Designing a minibinder against an Actinomycetes helix-turn-helix transcriptional regulator

The target is a helix-turn-helix transcriptional regulator from Actinomycetes, or possibly one domain of it.

Target sequence: MSTTVEPLTVTARRWAHGWELIISEDDATQVRSLAHARQQVRDYLDTIDPDTDHSEVEIRLIPEEGADQIEQARRARQEAEAAEAQAAQAIREVVADLRHRRGYSITDTAALLGLSRGRISQLEQARSRAA

Starting minibinder: SDEEQLKIAQEMHDEYEKRVKAGPPSEAAERQLKKLLKAIEAGDPKAADALLEQLQYMLKMFPKQ

Co-folded model of the target and the binder:
Amino acid sequence: MSTTVEPLTVTARRWAHGWELIISEDDATQVRSLAHARQQVRDYLDTIDPDTDHSEVEIRLIPEEGADQIEQARRARQEAEAAEAQAAQAIREVVADLRHRRGYSITDTAALLGLSRGRISQLEQARSRAA
Amino acid sequence: SDEEQLKIAQEMHDEYEKRVKAGPPSEAAERQLKKLLKAIEAGDPKAADALLEQLQYMLKMFPKQ
Repeated sequence: MSTTVEPLTVTARRWAHGWELIISEDDATQVRSLAHARQQVRDYLDTIDPDTDHSEVEIRLIPEEGADQIEQARRARQEAEAAEAQAAQAIREVVADLRHRRGYSITDTAALLGLSRGRISQLEQARSRAA
Repeated sequence: SDEEQLKIAQEMHDEYEKRVKAGPPSEAAERQLKKLLKAIEAGDPKAADALLEQLQYMLKMFPKQ
């Protein structure tokens, strides 16, 4: 159904000498610093499961503590990305209306929207390809 | 060999116990030791070698006594 590749969720648990990285019930590793966590998870998986290519696996690190705050920040970013996508679509629709339905020139359309003529041309080109 | 790998696994278990005296245990290292022993019991030397490599890496993170 979905064409989206799901990330591998790895739980990071604080430990006296660094961090434990819990991959699954049977698989776990460690690092001294989370800066190296994603690479160490890949190295671990490459070692124990060499028949699978892990170089492209997206690894999502979730700490045992603080996960709610991180999830809230992730959700806020996703909402901002969606709002940006909606705004971009709205601008393309306005440009299409002004340029093609109302017949305004590129120069006049740019002036009305406060955009450059080049930007209007780019927006028309992107809509034409999407159609 | 199976006997040689089992001896190495026992040595790693002993080293782990010495390292844990210096600080709290590592669940990751304990899981790895259990998997190593299971791979040796199953007669899978390739899996045992891979697990041994990862366990040795993990034990280096424990402080020296």

Every structure and outcome here is a computed prediction, with no measured affinity behind it.

What happens with K35R, in the binder's second helix? Predicted affinity is lower. Lysine forms a salt bridge with target D27 and a hydrogen bond to the backbone of target D26. Arginine keeps both, packs against D26 and adds a hydrogen bond to target Y44. These richer contacts do not explain the decline, and the starting design remains the baseline.

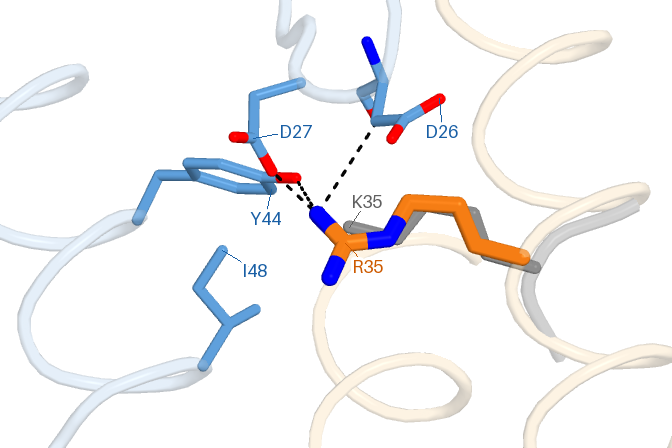
K35R beside target D26, D27, Y44 and I48, with the old side chain in gray, the new one in orange and target residues in blue. These views use one predicted model apiece and draw its polar contacts as dashes; only those that persist from model to model count as bonds in the text.

How does the pair E53K/M61F, both in the third helix, fare? The predicted effect is strongly positive. Binder E53 only grazes target T47, and lysine there finds no steady partner. Phenylalanine at 61 lies against target W15, Q30, V31 and R32, as methionine did. An aromatic ring may suit that surface, or the charge reversal may suit a target rich in acidic residues, but this candidate cannot separate the two. Both mutations enter the baseline.

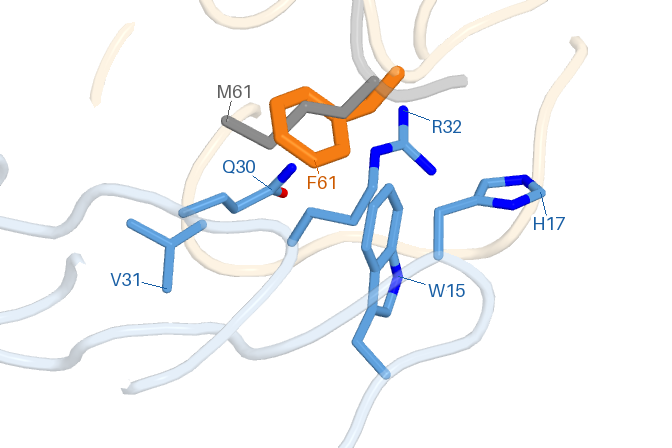
M61F among target W15, H17, Q30, V31 and R32.

What about A28Q, in the second helix? Predicted affinity is far lower, and the candidate has no reliable bound arrangement. The binder's alanine nestles against target E20, A28, T29 and Q30, while its backbone hydrogen bonds to E20. So close an approach to the target's strands probably leaves little room for a larger side chain. Alanine stays.

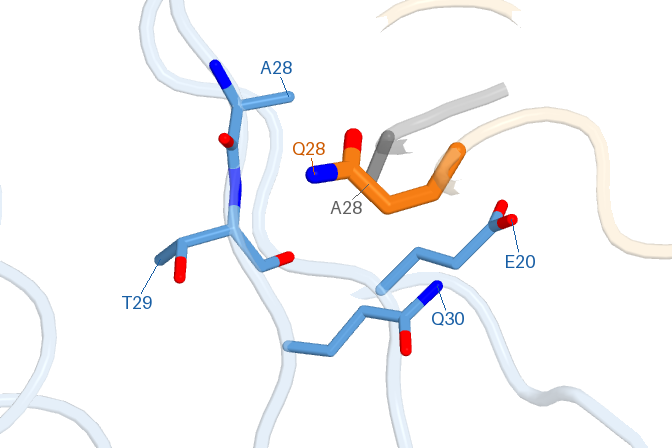
Binder A28Q with target E20, A28, T29 and Q30.

Does S26N, in the loop before the second helix, make a difference? Yes, predicted affinity is higher. Serine rests on target W15 and hydrogen bonds to target E20 and Q30. Asparagine keeps the W15 contact and the Q30 bond, and packs against E20 instead of bonding to it. Nearby, binder E27 is no longer close to the like charge of target E20, and binder Q32 gains a hydrogen bond to target Y44. The slightly larger polar side chain may seat this region better, and S26N joins the baseline.

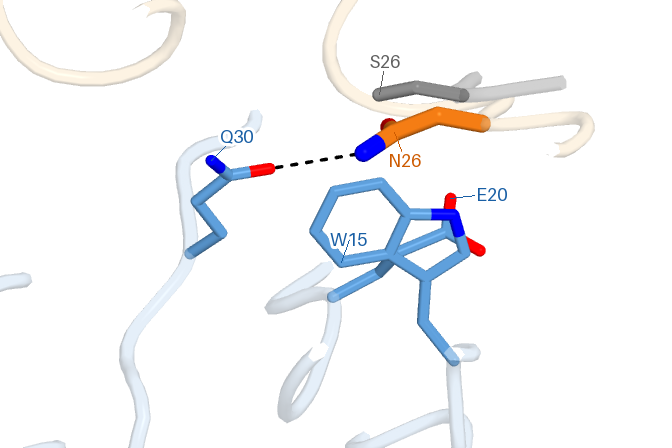
S26N with target W15, E20 and Q30.

And P25K, one position earlier in that loop? Predicted affinity is essentially unchanged. Binder P25 hydrogen bonds to target W15 through its backbone, and lysine does the same. A backbone contact can survive a very different side chain, which probably explains the tolerance. The baseline keeps proline.

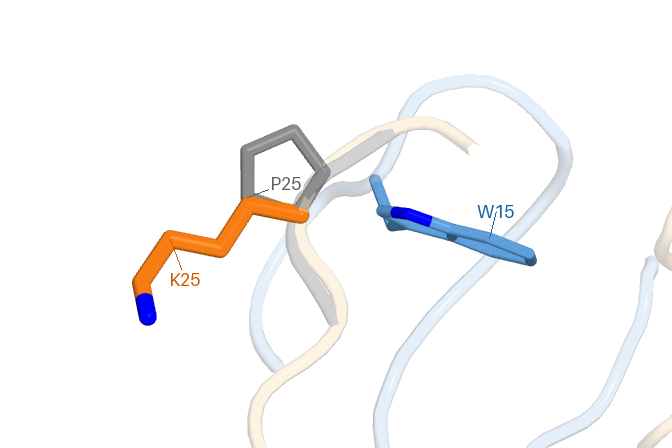
P25K next to target W15.

What comes of L51H/F62M, in the third helix and the loop after it? The predicted effect is strongly negative. Leucine at 51 only brushes target I48, whereas histidine packs against it, and methionine at 62 meets target W15 as phenylalanine did. Farther off, binder N26 and A28 lose their packing on target E20. A polar ring beside isoleucine could be costly, as could losing an aromatic partner for tryptophan, but neither mutation is isolated. Both are dropped.

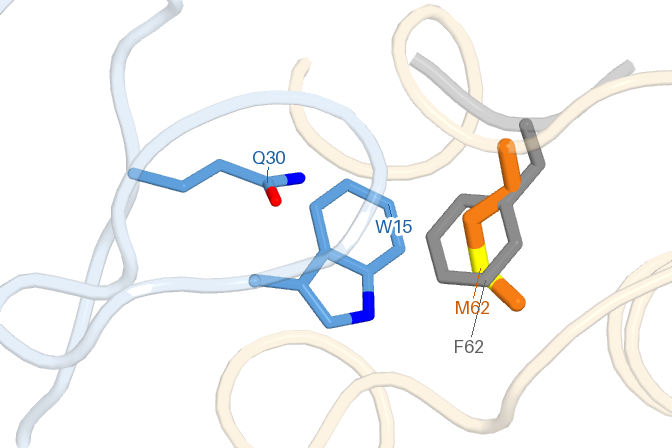
F62M with target W15 and Q30.

How does Q32S, in the second helix, turn out? It lowers predicted affinity. The binder's glutamine packs against target A28 and Y44, and hydrogen bonds to Y44 and the backbone of target D26. Serine hardly reaches A28 or Y44, and binder K35 also loses its bond to the D26 backbone. Serine seems too short to span this gap, so glutamine is retained.

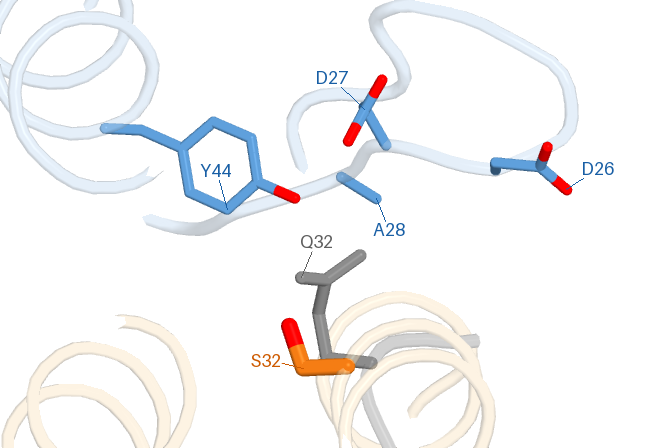
Binder Q32S with target D26, D27, A28 and Y44.

What does Q54M do in the middle of the third helix? Predicted affinity falls sharply, and the binder can no longer be placed on the target with confidence. Binder Q54 lies against Y44 and T47 on a target helix and hydrogen bonds to T47. Methionine is similar in size but has no amide, which suggests that the polar bond matters as well as the packing. The baseline stands.

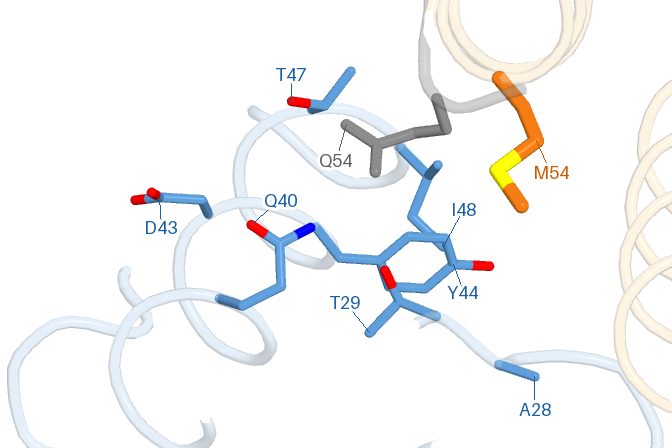
Q54M, laid onto the earlier design's pose, with target A28, T29, Q40, D43, Y44, T47 and I48.

What about L51I, a turn earlier in that helix? The predicted effect is neutral. Isoleucine, like leucine, makes only glancing contact with target I48. Either aliphatic side chain appears adequate at this edge of the interface, and leucine stays.

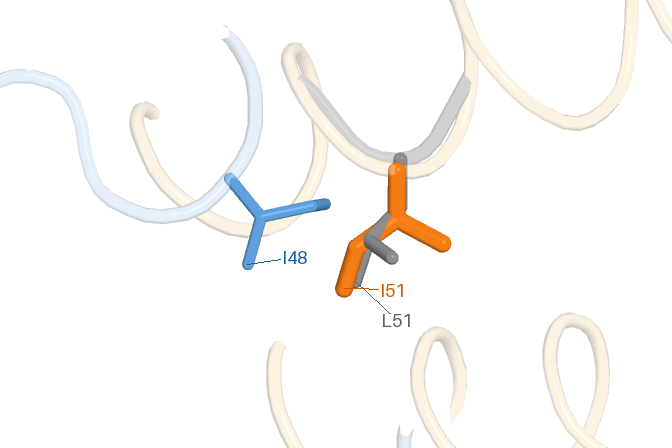
L51I beside target I48.

Returning to binder position 32, what happens with Q32R? Predicted affinity is much lower, with no dependable model of the complex. Arginine replaces the neutral amide that fits among target D26, A28 and Y44 with a longer, charged group. Acidic target residues are close by, but the space may not accommodate it. Together with the serine result, this suggests a need for a side chain of about glutamine's size, and the baseline keeps Q32.

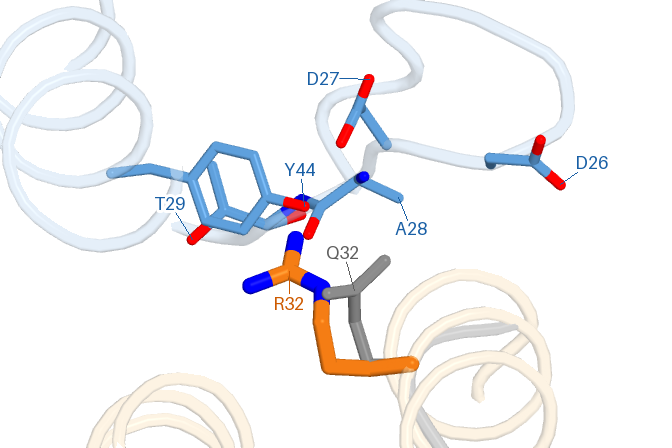
Binder Q32R, laid onto the earlier design's pose, with target D26, D27, A28, T29 and Y44.

How does the binder respond to F61G, at the end of the third helix? The predicted effect is large and negative. Phenylalanine covers target W15, Q30, V31 and R32, while glycine leaves only faint contact with W15, H17, Q30 and R32. Removing the side chain probably leaves this patch unfilled, and glycine may also loosen the helix. The mutation is discarded.

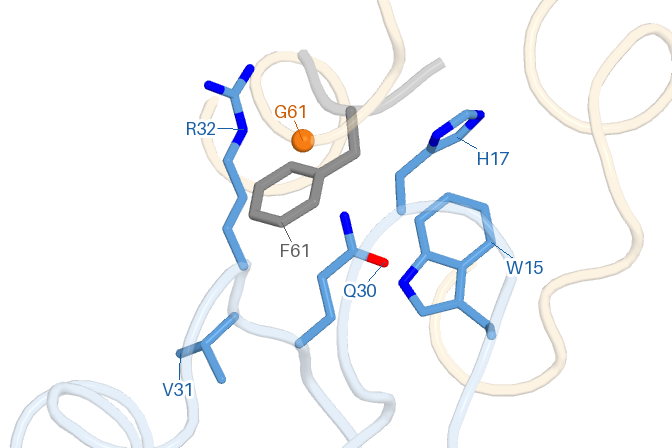
F61G with target W15, H17, Q30, V31 and R32.

And F61M, which restores the starting residue? Predicted affinity stays about level. Methionine covers the same target residues as phenylalanine, so the position seems to need hydrophobic bulk, with or without a ring. This also hints that E53K supplied much of the earlier gain from E53K/M61F, although E53K is never tested alone and the baseline has since acquired S26N. Phenylalanine remains.

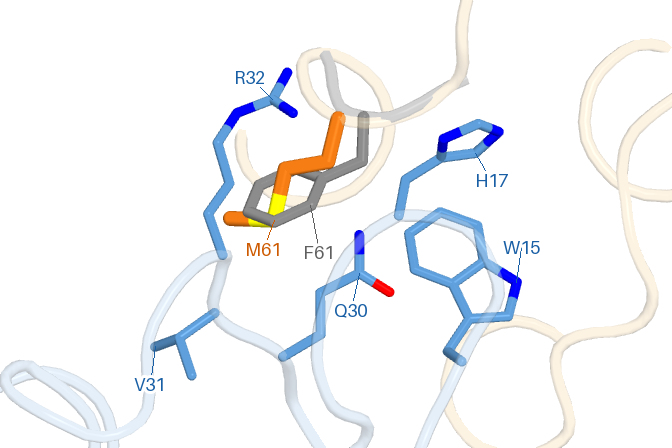
F61M with target W15, H17, Q30, V31 and R32.

What follows from A28H/K35H, both in the second helix? Predicted affinity drops steeply, and no trustworthy binding pose emerges. In the baseline, binder A28 sits snugly against target E20, and binder K35 pairs with target D27 and bonds to the backbone of D26. Histidine at 28 may crowd the site, as glutamine seemed to, while the shorter, mostly uncharged histidine at 35 is a poor salt bridge partner. Either could be responsible, and neither is kept.

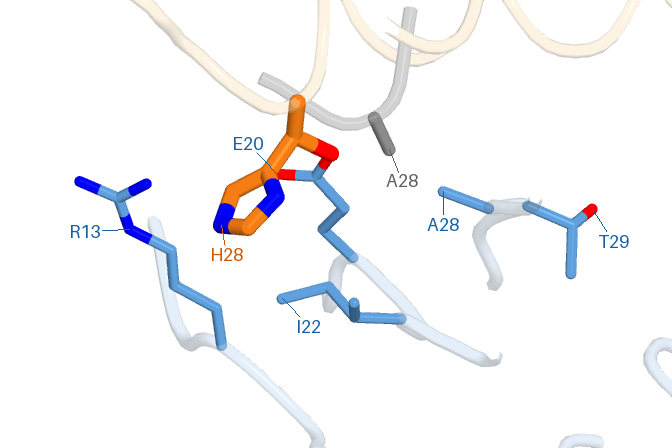
Binder A28H with target R13, E20, I22, A28 and T29.

How about N26D/Y57E, in the loop and the third helix? The predicted effect is heavily negative, and the binder's placement becomes uncertain. Binder N26 packs against target W15 and E20 and bonds to target Q30, so aspartate would put a negative charge beside E20. Binder Y57 packs against target Q30 and Q40 and bonds to the Q30 backbone, and glutamate trades its ring for another negative charge. Repulsion is plausible, though the cost cannot be divided between the mutations. The baseline is unchanged.

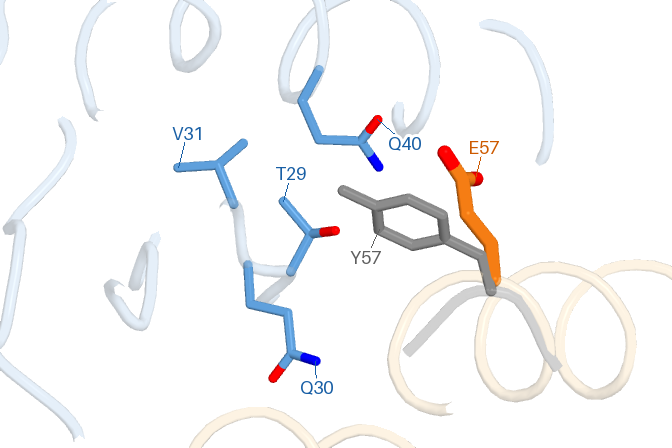
Y57E, laid onto the earlier design's pose, with target T29, Q30, V31 and Q40.

What does R31I bring to the second helix? It raises predicted affinity. The binder's arginine hydrogen bonds to the backbone of target S24 and lies against target E25. Isoleucine packs against target D26, D27 and A28 instead. The gain comes even though binder Q32 loses its hydrogen bond to target Y44 and binder K35 its bond to the D26 backbone. A compact nonpolar side chain may fit this surface better than a long, flexible one, even beside acidic residues. R31I enters the baseline.

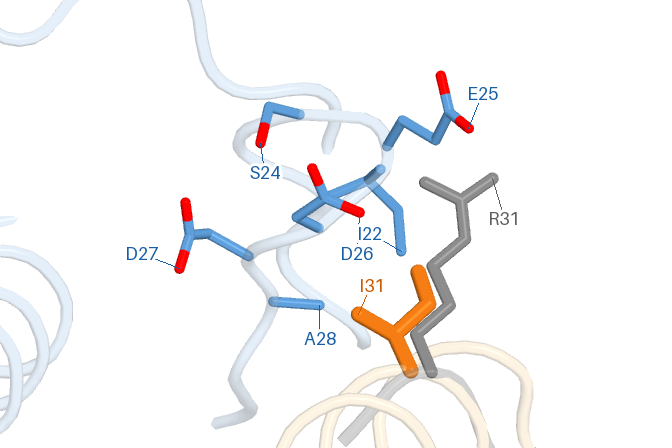
Binder R31I with target I22, S24, E25, D26, D27 and A28.

What is the effect of Y57L/F61M, both in the third helix? Predicted affinity hardly moves. Leucine gives up tyrosine's packing on target Q40 and its bond to the backbone of target Q30, finding no lasting contact of its own. Methionine again covers target W15, Q30, V31 and R32, and binder Q54 gains a hydrogen bond to Q40. Tyrosine thus appears replaceable here, so losing its contacts is unlikely by itself to explain the N26D/Y57E result. Neither mutation is carried forward.

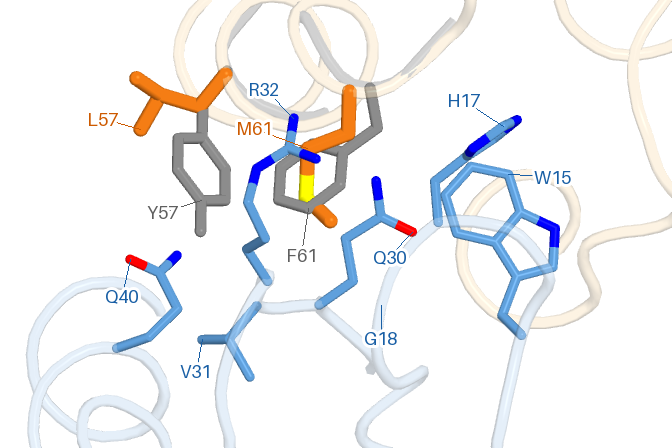
F61M and Y57L with target W15, H17, G18, Q30, V31, R32 and Q40.

The best design overall carries S26N/R31I/E53K/M61F. Its predicted affinity is far higher than that of the start, and its interface is modelled with confidence.

Final minibinder: SDEEQLKIAQEMHDEYEKRVKAGPPNEAAEIQLKKLLKAIEAGDPKAADALLKQLQYMLKFFPKQ

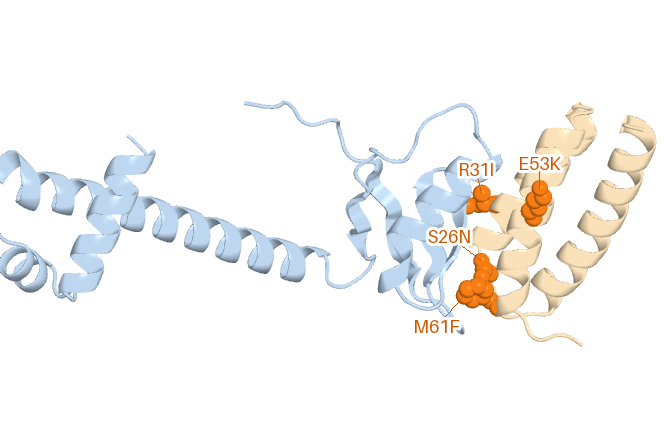
The whole final complex, with the target in pale blue, the binder in pale orange and the side chains that differ from the start as orange spheres.

So what does this target want from a binder? Around target W15, the predictions favor a bulky hydrophobic residue at binder position 61, either phenylalanine or methionine, and asparagine over serine at 26. Along the target's strands and the loop between them, they favor a small alanine at binder 28, isoleucine over arginine at 31, and lysine at 35 to pair with target D27. Against the target helix, they favor glutamine at binder 32 and 54, both packing on target Y44, with the latter also bonding to target T47. Lysine at binder 53 is worth keeping, though its benefit is only inferred. Binder positions 25, 51 and 57 allow some latitude, accepting lysine, isoleucine and leucine respectively.

The predictions argue against enlarging binder residue 28, stripping the side chain from 61, putting serine or arginine at 32, putting arginine at 35, or replacing the amide at 54 with methionine. They also disfavor N26D/Y57E and L51H/F62M, with evidence only for each pair as a whole. Throughout, the predictions appear to reward side chains whose size and polarity fit the site more than they reward extra hydrogen bonds.